Researcher: The surface to cover lies on a MerR family transcriptional regulator from Streptomyces, possibly just one domain of it. The patch combines greasy helix residues (L58, L59, L116, A117, I132 nearby on a strand) with acidic ones (E101, D121, D130, D131) and a few basic ones (R29, R51, R61). What sits on it at the start?
Target: MADKREYRTEELAREAGITVRTLRFYRERGLLPPPRREGRIAWYDDHHLARLRTIAALLERGHTLNGIAELAEAFDHGRDVADLLGVDAPTEEEPVRLTPEELAARFEGQVTTENLAAALDLGYLAADGDDIVHISRRLLDVSAALVREGIPLAEILAAGARVREHADALAELFTELVLRHATEEDLPRLRPLARSVVEAEVSLALDRRLRKLS
Starting binder: MDEAKERLLKIVRYMLNYLRNNGSNDEDIEVFEEIIEDLEAATDADDLILIFLEVLEFVAERAASGENAVRYAYVQVLAERQLARFLRSLQ

This is the structural model for those sequences.
């Protein structure tokens, strides 16, 4: 079992390198989730500590507390901001920050409201103040390449929605299989193997389909 | 109501600041300044819905063509998502 550490208010502030006054100010601004309560005693956990370190990292990057609060409100549930910025989020994908104009230039003027909405719904894009963040450089690059080959962006996004359904099902299958035989702590180690299996099976499926066309 | 109003204010201020910083269209700037005044004065959900619709009509027209079309398209999508969120909160 992983150790679960809990902190009283003064201990949390010390671990985060801030004053108790600053910690309470962040709570009042809605930047920190509420603690667990045992009567009058407030207990914080490692999730709270991680959030405080995320706030510190954003401040070091030049964000203001008002800017951080605005980002959290713009994304629903604030969590997406930290995940997209990559401060604490485990991801194998490299995000890309673009202006709306830079995004449009990549896609030959096909960045319409409908295509933006579709990409946001798929979670490929997120709003980040003046800029847009694409969650994956390689999906961005491949999508742009397909547009250059003459496939309309709207069709690429519609196909992407279909691919997302299959990817979600594969992720669920892999997670269930691992959890039957291993633990959640094993998932990061086994993730590259799952990706390799999926890649190989798609390759084989394409081979089978191309033979039928011949 | 207050959360949806603040979210729309942020979107409108974002576009206003963009227009001011990029030396653009004084007519559009005046429209967004009026929208901000209307938002600050809004007292109920019906007022807010009407202002959302005014913003959406204005930005959708500009998203269709023009120098700032893609920036307006971005603002249109943000505002549409916030209106949908607001309408769901009224059920």
């Amino acid at each position: 079992m992983a150790d679960k550490r809990e902190y009283r208010t003064e201990e949390l502030a010390r671990e985060a390198g801030i004053t108790v006054r600053t910690l309470r100010f962040y709570r009042e601004r809605g930047l920190l989730p509420p603690p667990r309560r045992e009567g009058r005693i407030a207990w914080y956990d490692d999730h709270h500590l991680a959030r405080l370190r995320t706030i510190a990292a954003l401040l070091e990057r030049g964000h203001t507390l008002n800017g951080i609060a605005e980002l959290a409100e713009a994304f629903d549930h604030g969590r997406d901001v930290a995940d997209l910025l990559g401060v604490d989020a485990p991801t194998e994908e490299e995000p890309v920050r673009l202006t709306p104009e830079e995004l449009a230039a990549r896609f030959e003027g096909q960045v319409t409201t409908e295509n933006l909405a579709a990409a946001l719904d798929l979670g490929y894009l997120a709003a980040d103040g003046d800029d847009i963040v694409h969650i994956s450089r390689r999906l961005l690059d491949v999508s742009a390449a397909l547009v250059r080959e003459g496939i309309p962006l709207a069709e690429i996004l519609a196909a992407g929605a279909r691919v997302r359904e299959h990817a979600d099902a594969l992720a669920e299958l892999f997670t269930e299989l691992v959890l039957r035989h291993a633990t959640e702590e094993d998932l990061p180690r086994l993730r590259p193997l799952a990706r390799s299996v999926v890649e190989a099976e798609v390759s084989l499926a394409l081979d089978r389909r191309l033979r039928k066309l011949s | 109501m207050d959360e949806a109003k603040e979210r729309l204010l942020k979107i409108v201020r974002y576009m206003l600041n963009y227009l001011r910083n990029n030396g653009s269209n004084d007519e559009d700037i005046e429209v967004f300044e009026e929208i901000i005044e209307d938002l600050e004065a809004a007292t109920d959900a019906d007022d807010l819905i009407l202002i959302f619709l005014e913003v959406l009509e204005f930005v959708a027209e500009r998203a269709a063509s023009g120098e700032n079309a893609v920036r307006y398209a971005y603002v249109q999508v943000l505002a549409e998502r916030q209106l949908a969120r607001f309408l769901r909160s009224l059920q």

Modeller: A 91-residue minibinder that leans mainly on its helix 4. There V77 lies against the target's T113, L116, A117 and L120, Y74 against P100 and I132, and R71 and R81 form salt bridges with E101 and D121. From helix 1, Y14 and Y18 hydrogen-bond to the target. Keep in mind that the structures are predicted, and the verdicts on binding are computed from them, not measured at a bench.

Researcher: The first round makes four edits together, D46E/L53F/V70A/A73V. Positions 46 and 53 are on helix 3, 70 and 73 on helix 4. How does the set compare with the starting design?

Modeller: It is superior by the score and becomes the parent. F53 now reaches the target's R51 and I55, where L53 had no steady contact, and E46 comes loosely near R29. A70 gives up P100 and A104 and meets E101 instead, while V73 stays on T113. The pose shifts too: K10 gains a salt bridge with D76, but Y14 and Y74 lose hydrogen bonds to the target backbone. The larger aromatic at 53 may help, though the four edits can't be separated.

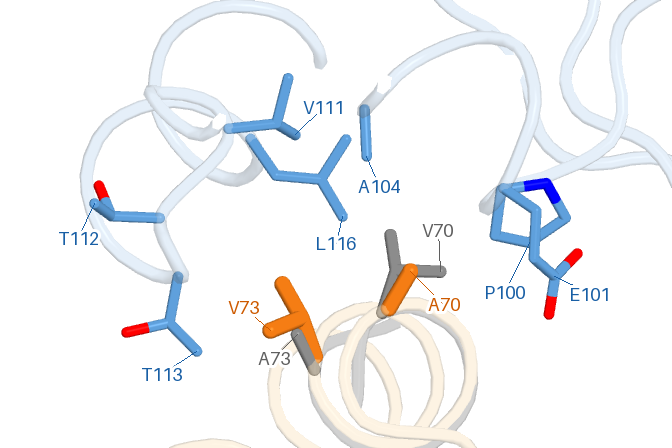
Close-up of V70A and A73V, with the old side chains in gray, the new ones in orange and the target's P100, E101, A104, V111, T112, T113 and L116 in blue; the old binder is laid onto the new pose. In every panel, a dashed line is a polar contact in that particular model; the description keeps to bonds found in a majority of the models.

Researcher: Next is L78F, on helix 4. It swaps a branched aliphatic chain for a bulkier aromatic one. Does the interface accept it?

Modeller: No, it is far inferior by the score, and the parent stays. L78 rests against the target's L71 and F75. With F78, the prediction no longer settles on a trustworthy arrangement of the two proteins. The ring is probably too large for the space the leucine fills.

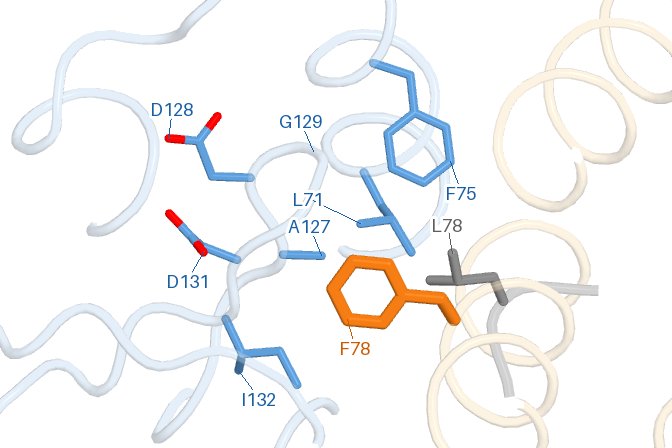
Close-up of L78F, laid onto the earlier design's pose, with the target's L71, F75, A127, D128, G129, D131 and I132.

Researcher: Y74E, also on helix 4, trades an aromatic ring with a hydroxyl for a shorter, negatively charged chain. What happens?

Modeller: By the score this edit is far inferior, so the parent is unchanged. Y74 touches the target's P100, L116, A127 and I132 and hydrogen-bonds to the backbone of G129. E74 leaves no reliable predicted pose. A negative charge is a poor match for those nonpolar neighbours, and D130 and D131 close by would likely add repulsion.

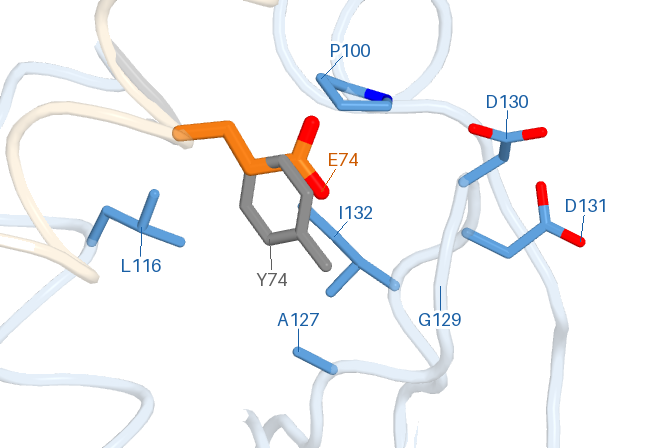
Close-up of Y74E, laid onto the earlier design's pose, with the target's P100, L116, A127, G129, D130, D131 and I132.

Researcher: Now Q76Y, two positions along the same helix: a polar amide becomes a large aromatic. Better or worse?

Modeller: Superior by the score, so Y76 is carried forward in the new parent. Both Q76 and Y76 lie against the target's T113, so the list of contacts at this position doesn't change. The tyrosine simply offers more surface there, which may be the benefit. Elsewhere, Y74 regains a hydrogen bond to the backbone of D131, F53 adds T54, and K10 loses its salt bridge with D76.

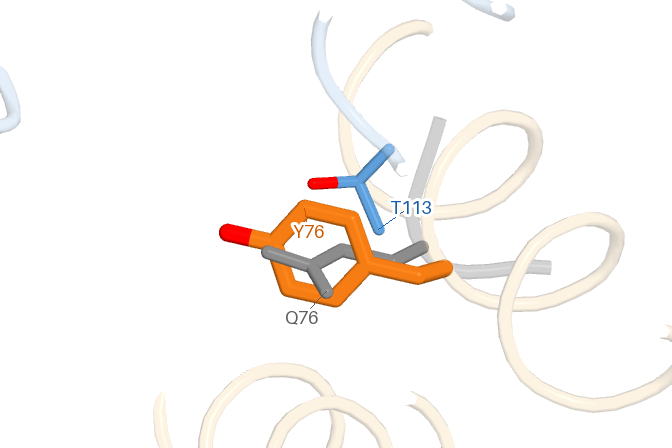
Close-up of Q76Y beside the target's T113.

Researcher: Y14M is on helix 1. A flexible, nonpolar chain replaces a tyrosine that can hydrogen-bond. Does that cost anything?

Modeller: The design is superior by the score even so, and M14 joins the parent. Y14 had touched the target's F75 and D130 and hydrogen-bonded to D130; M14 keeps D130, adds G129 and loses the hydrogen bond. Those local changes don't explain the gain. It may come from elsewhere, since R81 now forms a salt bridge with the target's E73 and Q82 hydrogen-bonds to it.

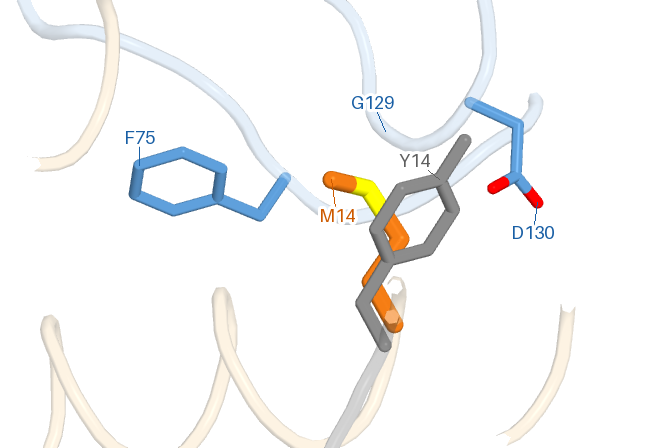
Close-up of Y14M with the target's F75, G129 and D130.

Researcher: Back to position 78 on helix 4, this time with L78V, a slightly smaller aliphatic residue. Is that tolerated?

Modeller: It is inferior by the score, and the parent stands. L78 now makes only light contact with the target's F75 and A127, and V78 keeps just the one with A127. K10 and I11 also come away from F75, and R81 loses its salt bridge with E73. Valine is probably a little too small here, as phenylalanine seemed too big.

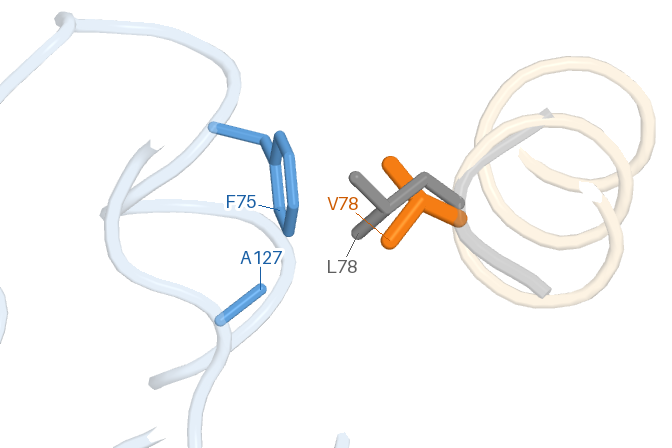
Close-up of L78V, with the old binder laid onto the new pose and the target's F75 and A127 drawn.

Researcher: R88A, near the end of helix 4, cuts a long charged chain down to a methyl group. How much does that matter?

Modeller: Hardly at all: the two designs are level by the score, and the parent keeps R88. The arginine hydrogen-bonds to the backbone of the target's G62 and also touches N66, while A88 touches only G62. Nearby, A84 picks up R61 and R85 picks up L65, which may make up for the loss.

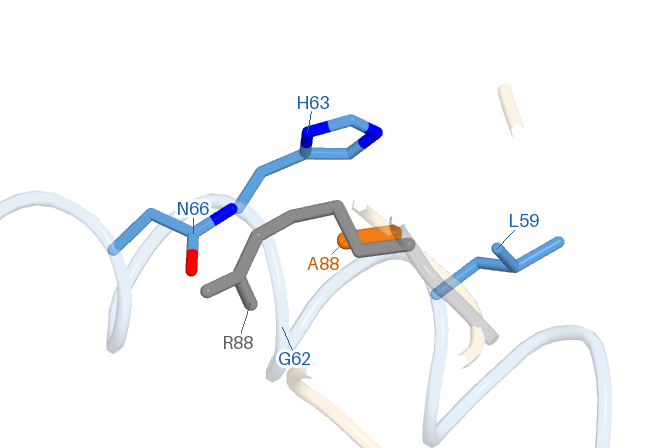
Close-up of R88A with the target's L59, G62, H63 and N66.

Researcher: Another set of four: R71F/Y74M/L83V on helix 4, and Q91K in the loop at the chain's end. Can the interface absorb them together?

Modeller: The set is far inferior by the score and is dropped, because no dependable pose is predicted. In the parent, R71 forms salt bridges with the target's E101 and D130, and Y74 hydrogen-bonds to the backbone of G129 and D131. L83 sits on L58, and Q91 only grazes L59. Losing the positive charge at 71 is a plausible cause, but the round can't say which edit did the harm.

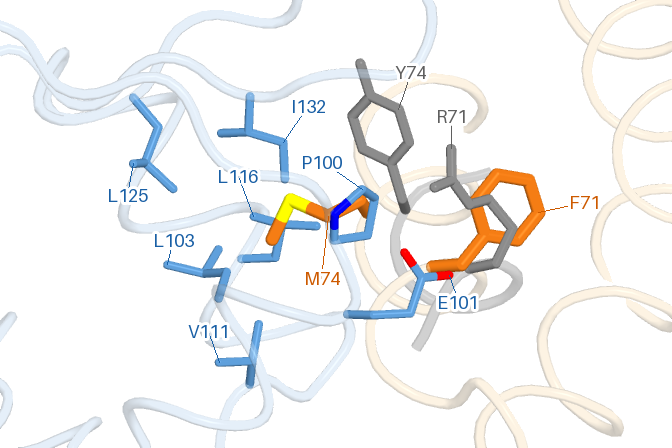
Close-up of Y74M and R71F, laid onto the earlier design's pose, with the target's P100, E101, L103, V111, L116, L125 and I132.

Researcher: V73Q/Y74L/V77A/R81H changes four helix 4 positions at once. What is the verdict?

Modeller: Far inferior by the score, again without a believable pose, so the parent holds. V73 and V77 cover the target's T113 and L116, Y74 spans P100 to I132, and R81 has salt bridges with E73 and D121. The set trims nonpolar surface and weakens polar contacts together, which probably adds up, but no single edit can be blamed.

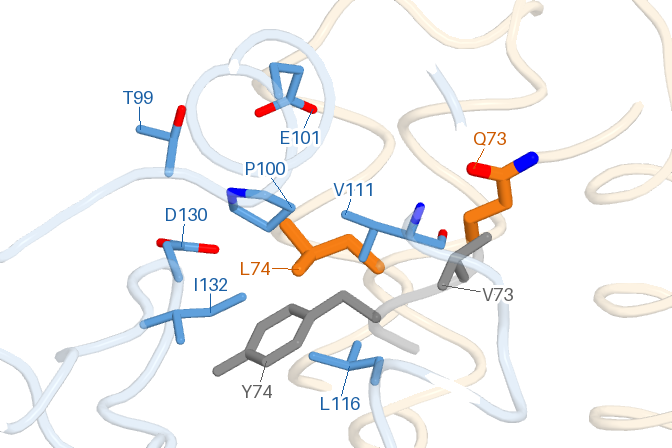
Close-up of Y74L and V73Q, laid onto the earlier design's pose, with the target's T99, P100, E101, V111, L116, D130 and I132.

Researcher: F53W on helix 3 exchanges one aromatic for a larger one. Any gain?

Modeller: None; it is level with the parent by the score, and F53 remains. F53 lies against the target's R51, T54 and I55, whereas W53 holds no steady contact. The pose shifts, and R81 drops its salt bridge with E73. The contacts alone would suggest a loss, so they don't explain this tie.

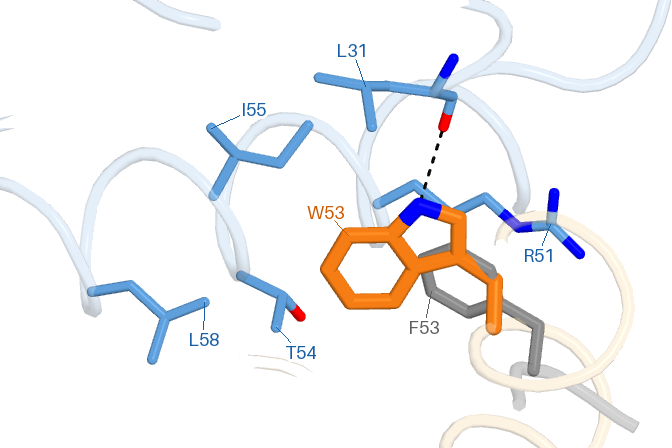
Close-up of F53W with the target's L31, R51, T54, I55 and L58.

Researcher: F58Y, also on helix 3, adds only a hydroxyl. Does it register?

Modeller: It comes out level by the score, and the parent is kept. Neither F58 nor Y58 has a steady contact with the target, so a small effect is unsurprising. A few contacts change at a distance: R85 gains a salt bridge with the target's E73, while K10 and I11 leave F75.

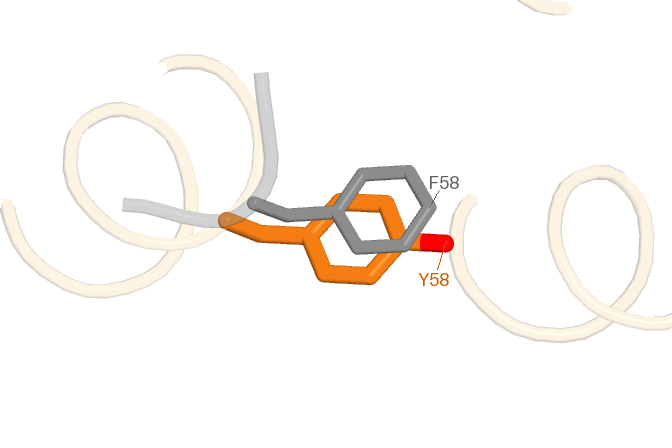
Close-up of F58Y, with no target residue near enough to be drawn.

Researcher: What about V77L on helix 4, one carbon larger and just as nonpolar?

Modeller: That one is inferior by the score, so V77 stays in the parent. Both side chains meet the target's T113, L116 and A117. Around them, though, M14 loses G129, Y74 loses L116, and R81 loses its salt bridge with E73. The extra bulk may push the helix slightly off its best fit.

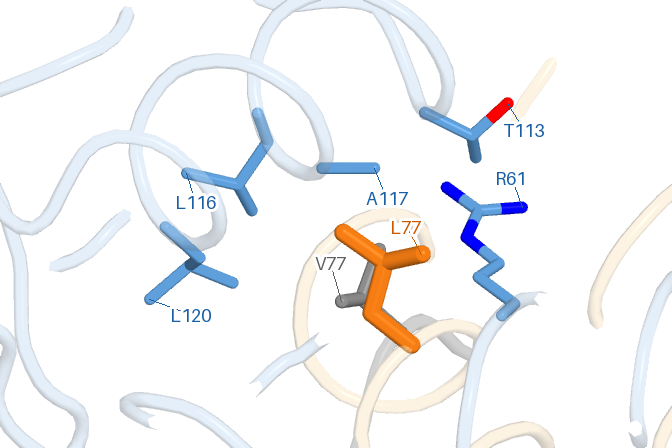
Close-up of V77L with the target's R61, T113, L116, A117 and L120.

Researcher: And V73I, the same kind of small enlargement one turn earlier?

Modeller: Here the score calls it level, and the parent is unchanged. V73 touches the target's T112, T113 and L116; I73 keeps the two threonines but not L116. The two side chains are close in size and equally nonpolar, which fits the tie.

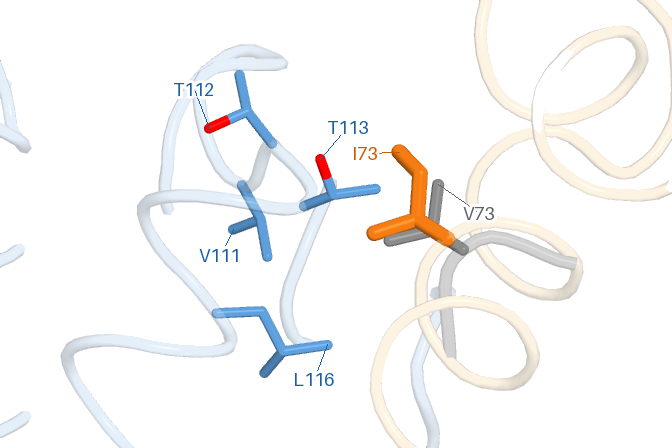
Close-up of V73I with the target's V111, T112, T113 and L116.

Researcher: E46I/F53D/V73H/L90W spans two helices, with 46 and 53 on helix 3 and 73 and 90 on helix 4. Where does it land?

Modeller: It is inferior by the score, and the parent stays. E46 had rested on the target's R29 and G30, and F53 on R51, T54 and I55; I46 and D53 hold neither group. H73 does gain hydrogen bonds to T113, and W90 loses L90's faint contact with F25. The loss of helix 3's grip probably outweighs the new hydrogen bonds, though the edits came as a set.

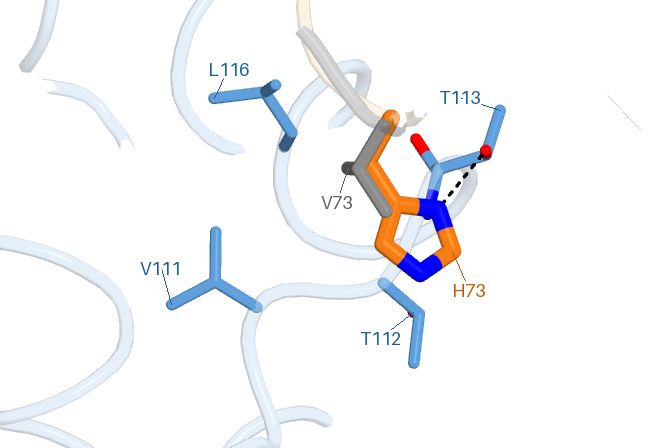
Close-up of V73H with the target's V111, T112, T113 and L116.

Researcher: Then E46K/R71V/Y74E/Q91M, which reverses one charge, removes another and puts a new one at 74. What follows?

Modeller: It is far inferior by the score, with no pose to rely on, so the parent is retained. E46 lies on the target's R29, R71 is paired with E101 and D130, and Y74 sits in its mostly nonpolar pocket. Y74E did similar damage alone in an earlier parent, so it may well be enough here, but the other edits' shares are unknown.

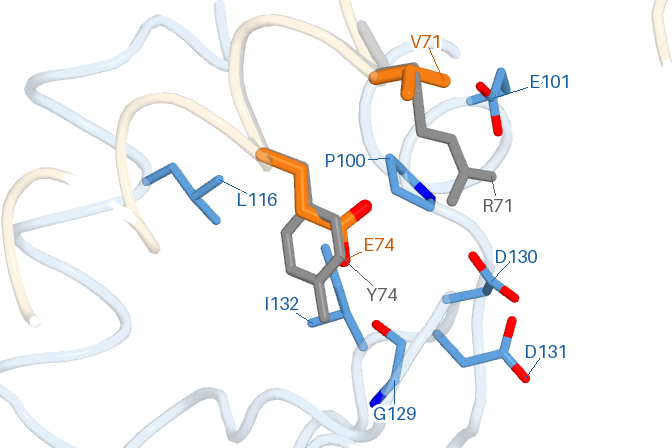
Close-up of Y74E and R71V, laid onto the earlier design's pose, with the target's P100, E101, L116, G129, D130, D131 and I132.

Researcher: I49T on helix 3 replaces an aliphatic chain with a smaller, more polar one. Does the score notice?

Modeller: Not really: it is level, and I49 remains in the parent. Both I49 and T49 lie against the target's L31. R81's salt bridge with E73 disappears, but R85 forms one with the same residue, which may balance the change.

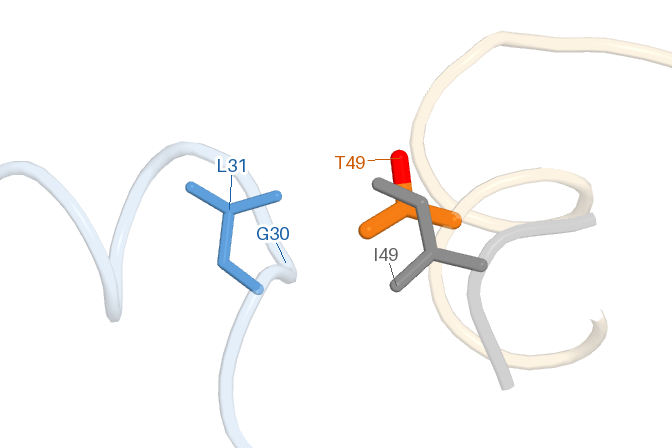
Close-up of I49T with the target's G30 and L31.

Researcher: E80L on helix 4 gives up a negative charge for a nonpolar chain of similar size. Is that a fair trade here?

Modeller: It is far inferior by the score, and the parent stands. E80 touches the target's L58 and forms a salt bridge with R61. L80 can't pair with that arginine, and the predicted pose loses its reliability. The missing charge is the likeliest reason.

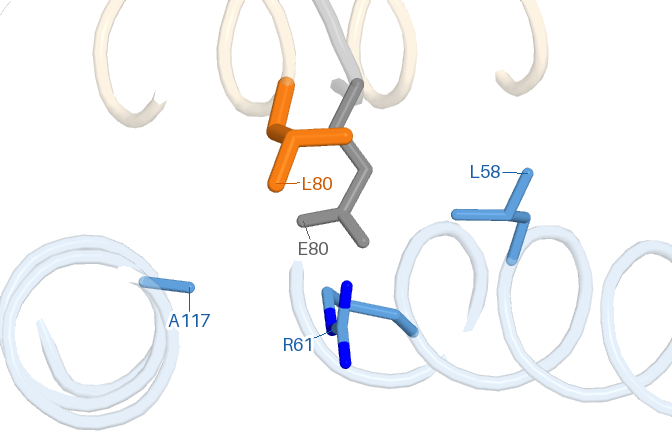
Close-up of E80L, laid onto the earlier design's pose, with the target's L58, R61 and A117.

Researcher: Which design is the best overall, then?

Modeller: The parent that took in Y14M. Relative to the start it carries Y14M/D46E/L53F/V70A/A73V/Q76Y, and it is far superior by the score. Whether it truly binds is unknown.
Final binder: MDEAKERLLKIVRMMLNYLRNNGSNDEDIEVFEEIIEDLEAATDAEDLILIFFEVLEFVAERAASGENAARYVYVYVLAERQLARFLRSLQ

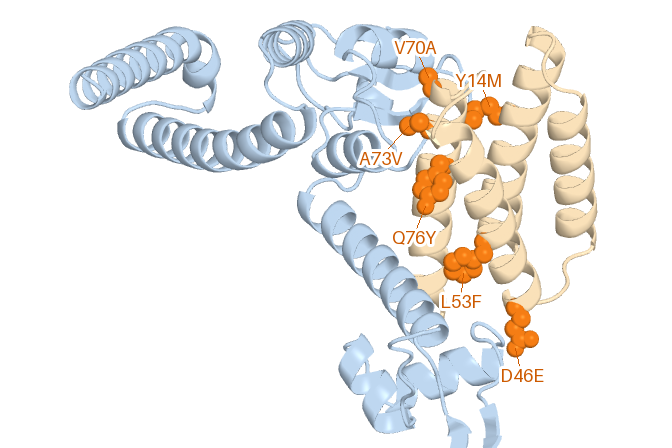
The whole final complex, with the target in pale blue, the binder in pale orange and the side chains that differ from the start as orange spheres.

Researcher: What does this target want from a binder?

Modeller: The predictions favor a helix 4 that matches the patch residue by residue. Position 74 wants a tyrosine, which can meet P100, L116 and I132 and still hydrogen-bond to the target backbone; a glutamate there is the clearest thing to avoid. Position 80 wants a negative charge for the target's R61. Position 78 wants leucine, since both a larger and a smaller residue lose ground. Position 77 favors valine over leucine, and 76 favors tyrosine over glutamine.

Arginines at 71 and 81 suit the target's acidic E101, D130, E73 and D121, but they were replaced only within sets, so their individual worth is less certain. The same doubt covers glutamate at 46, near R29. Position 73 accepts valine or isoleucine equally; polar replacements appear only in sets that lost. At 53, phenylalanine and tryptophan tie, while aspartate came in a losing set. Methionine serves better than tyrosine at 14, for reasons the contacts leave open. Positions 49, 58 and 88 tolerated the single edits tried, so they look like freer places to vary.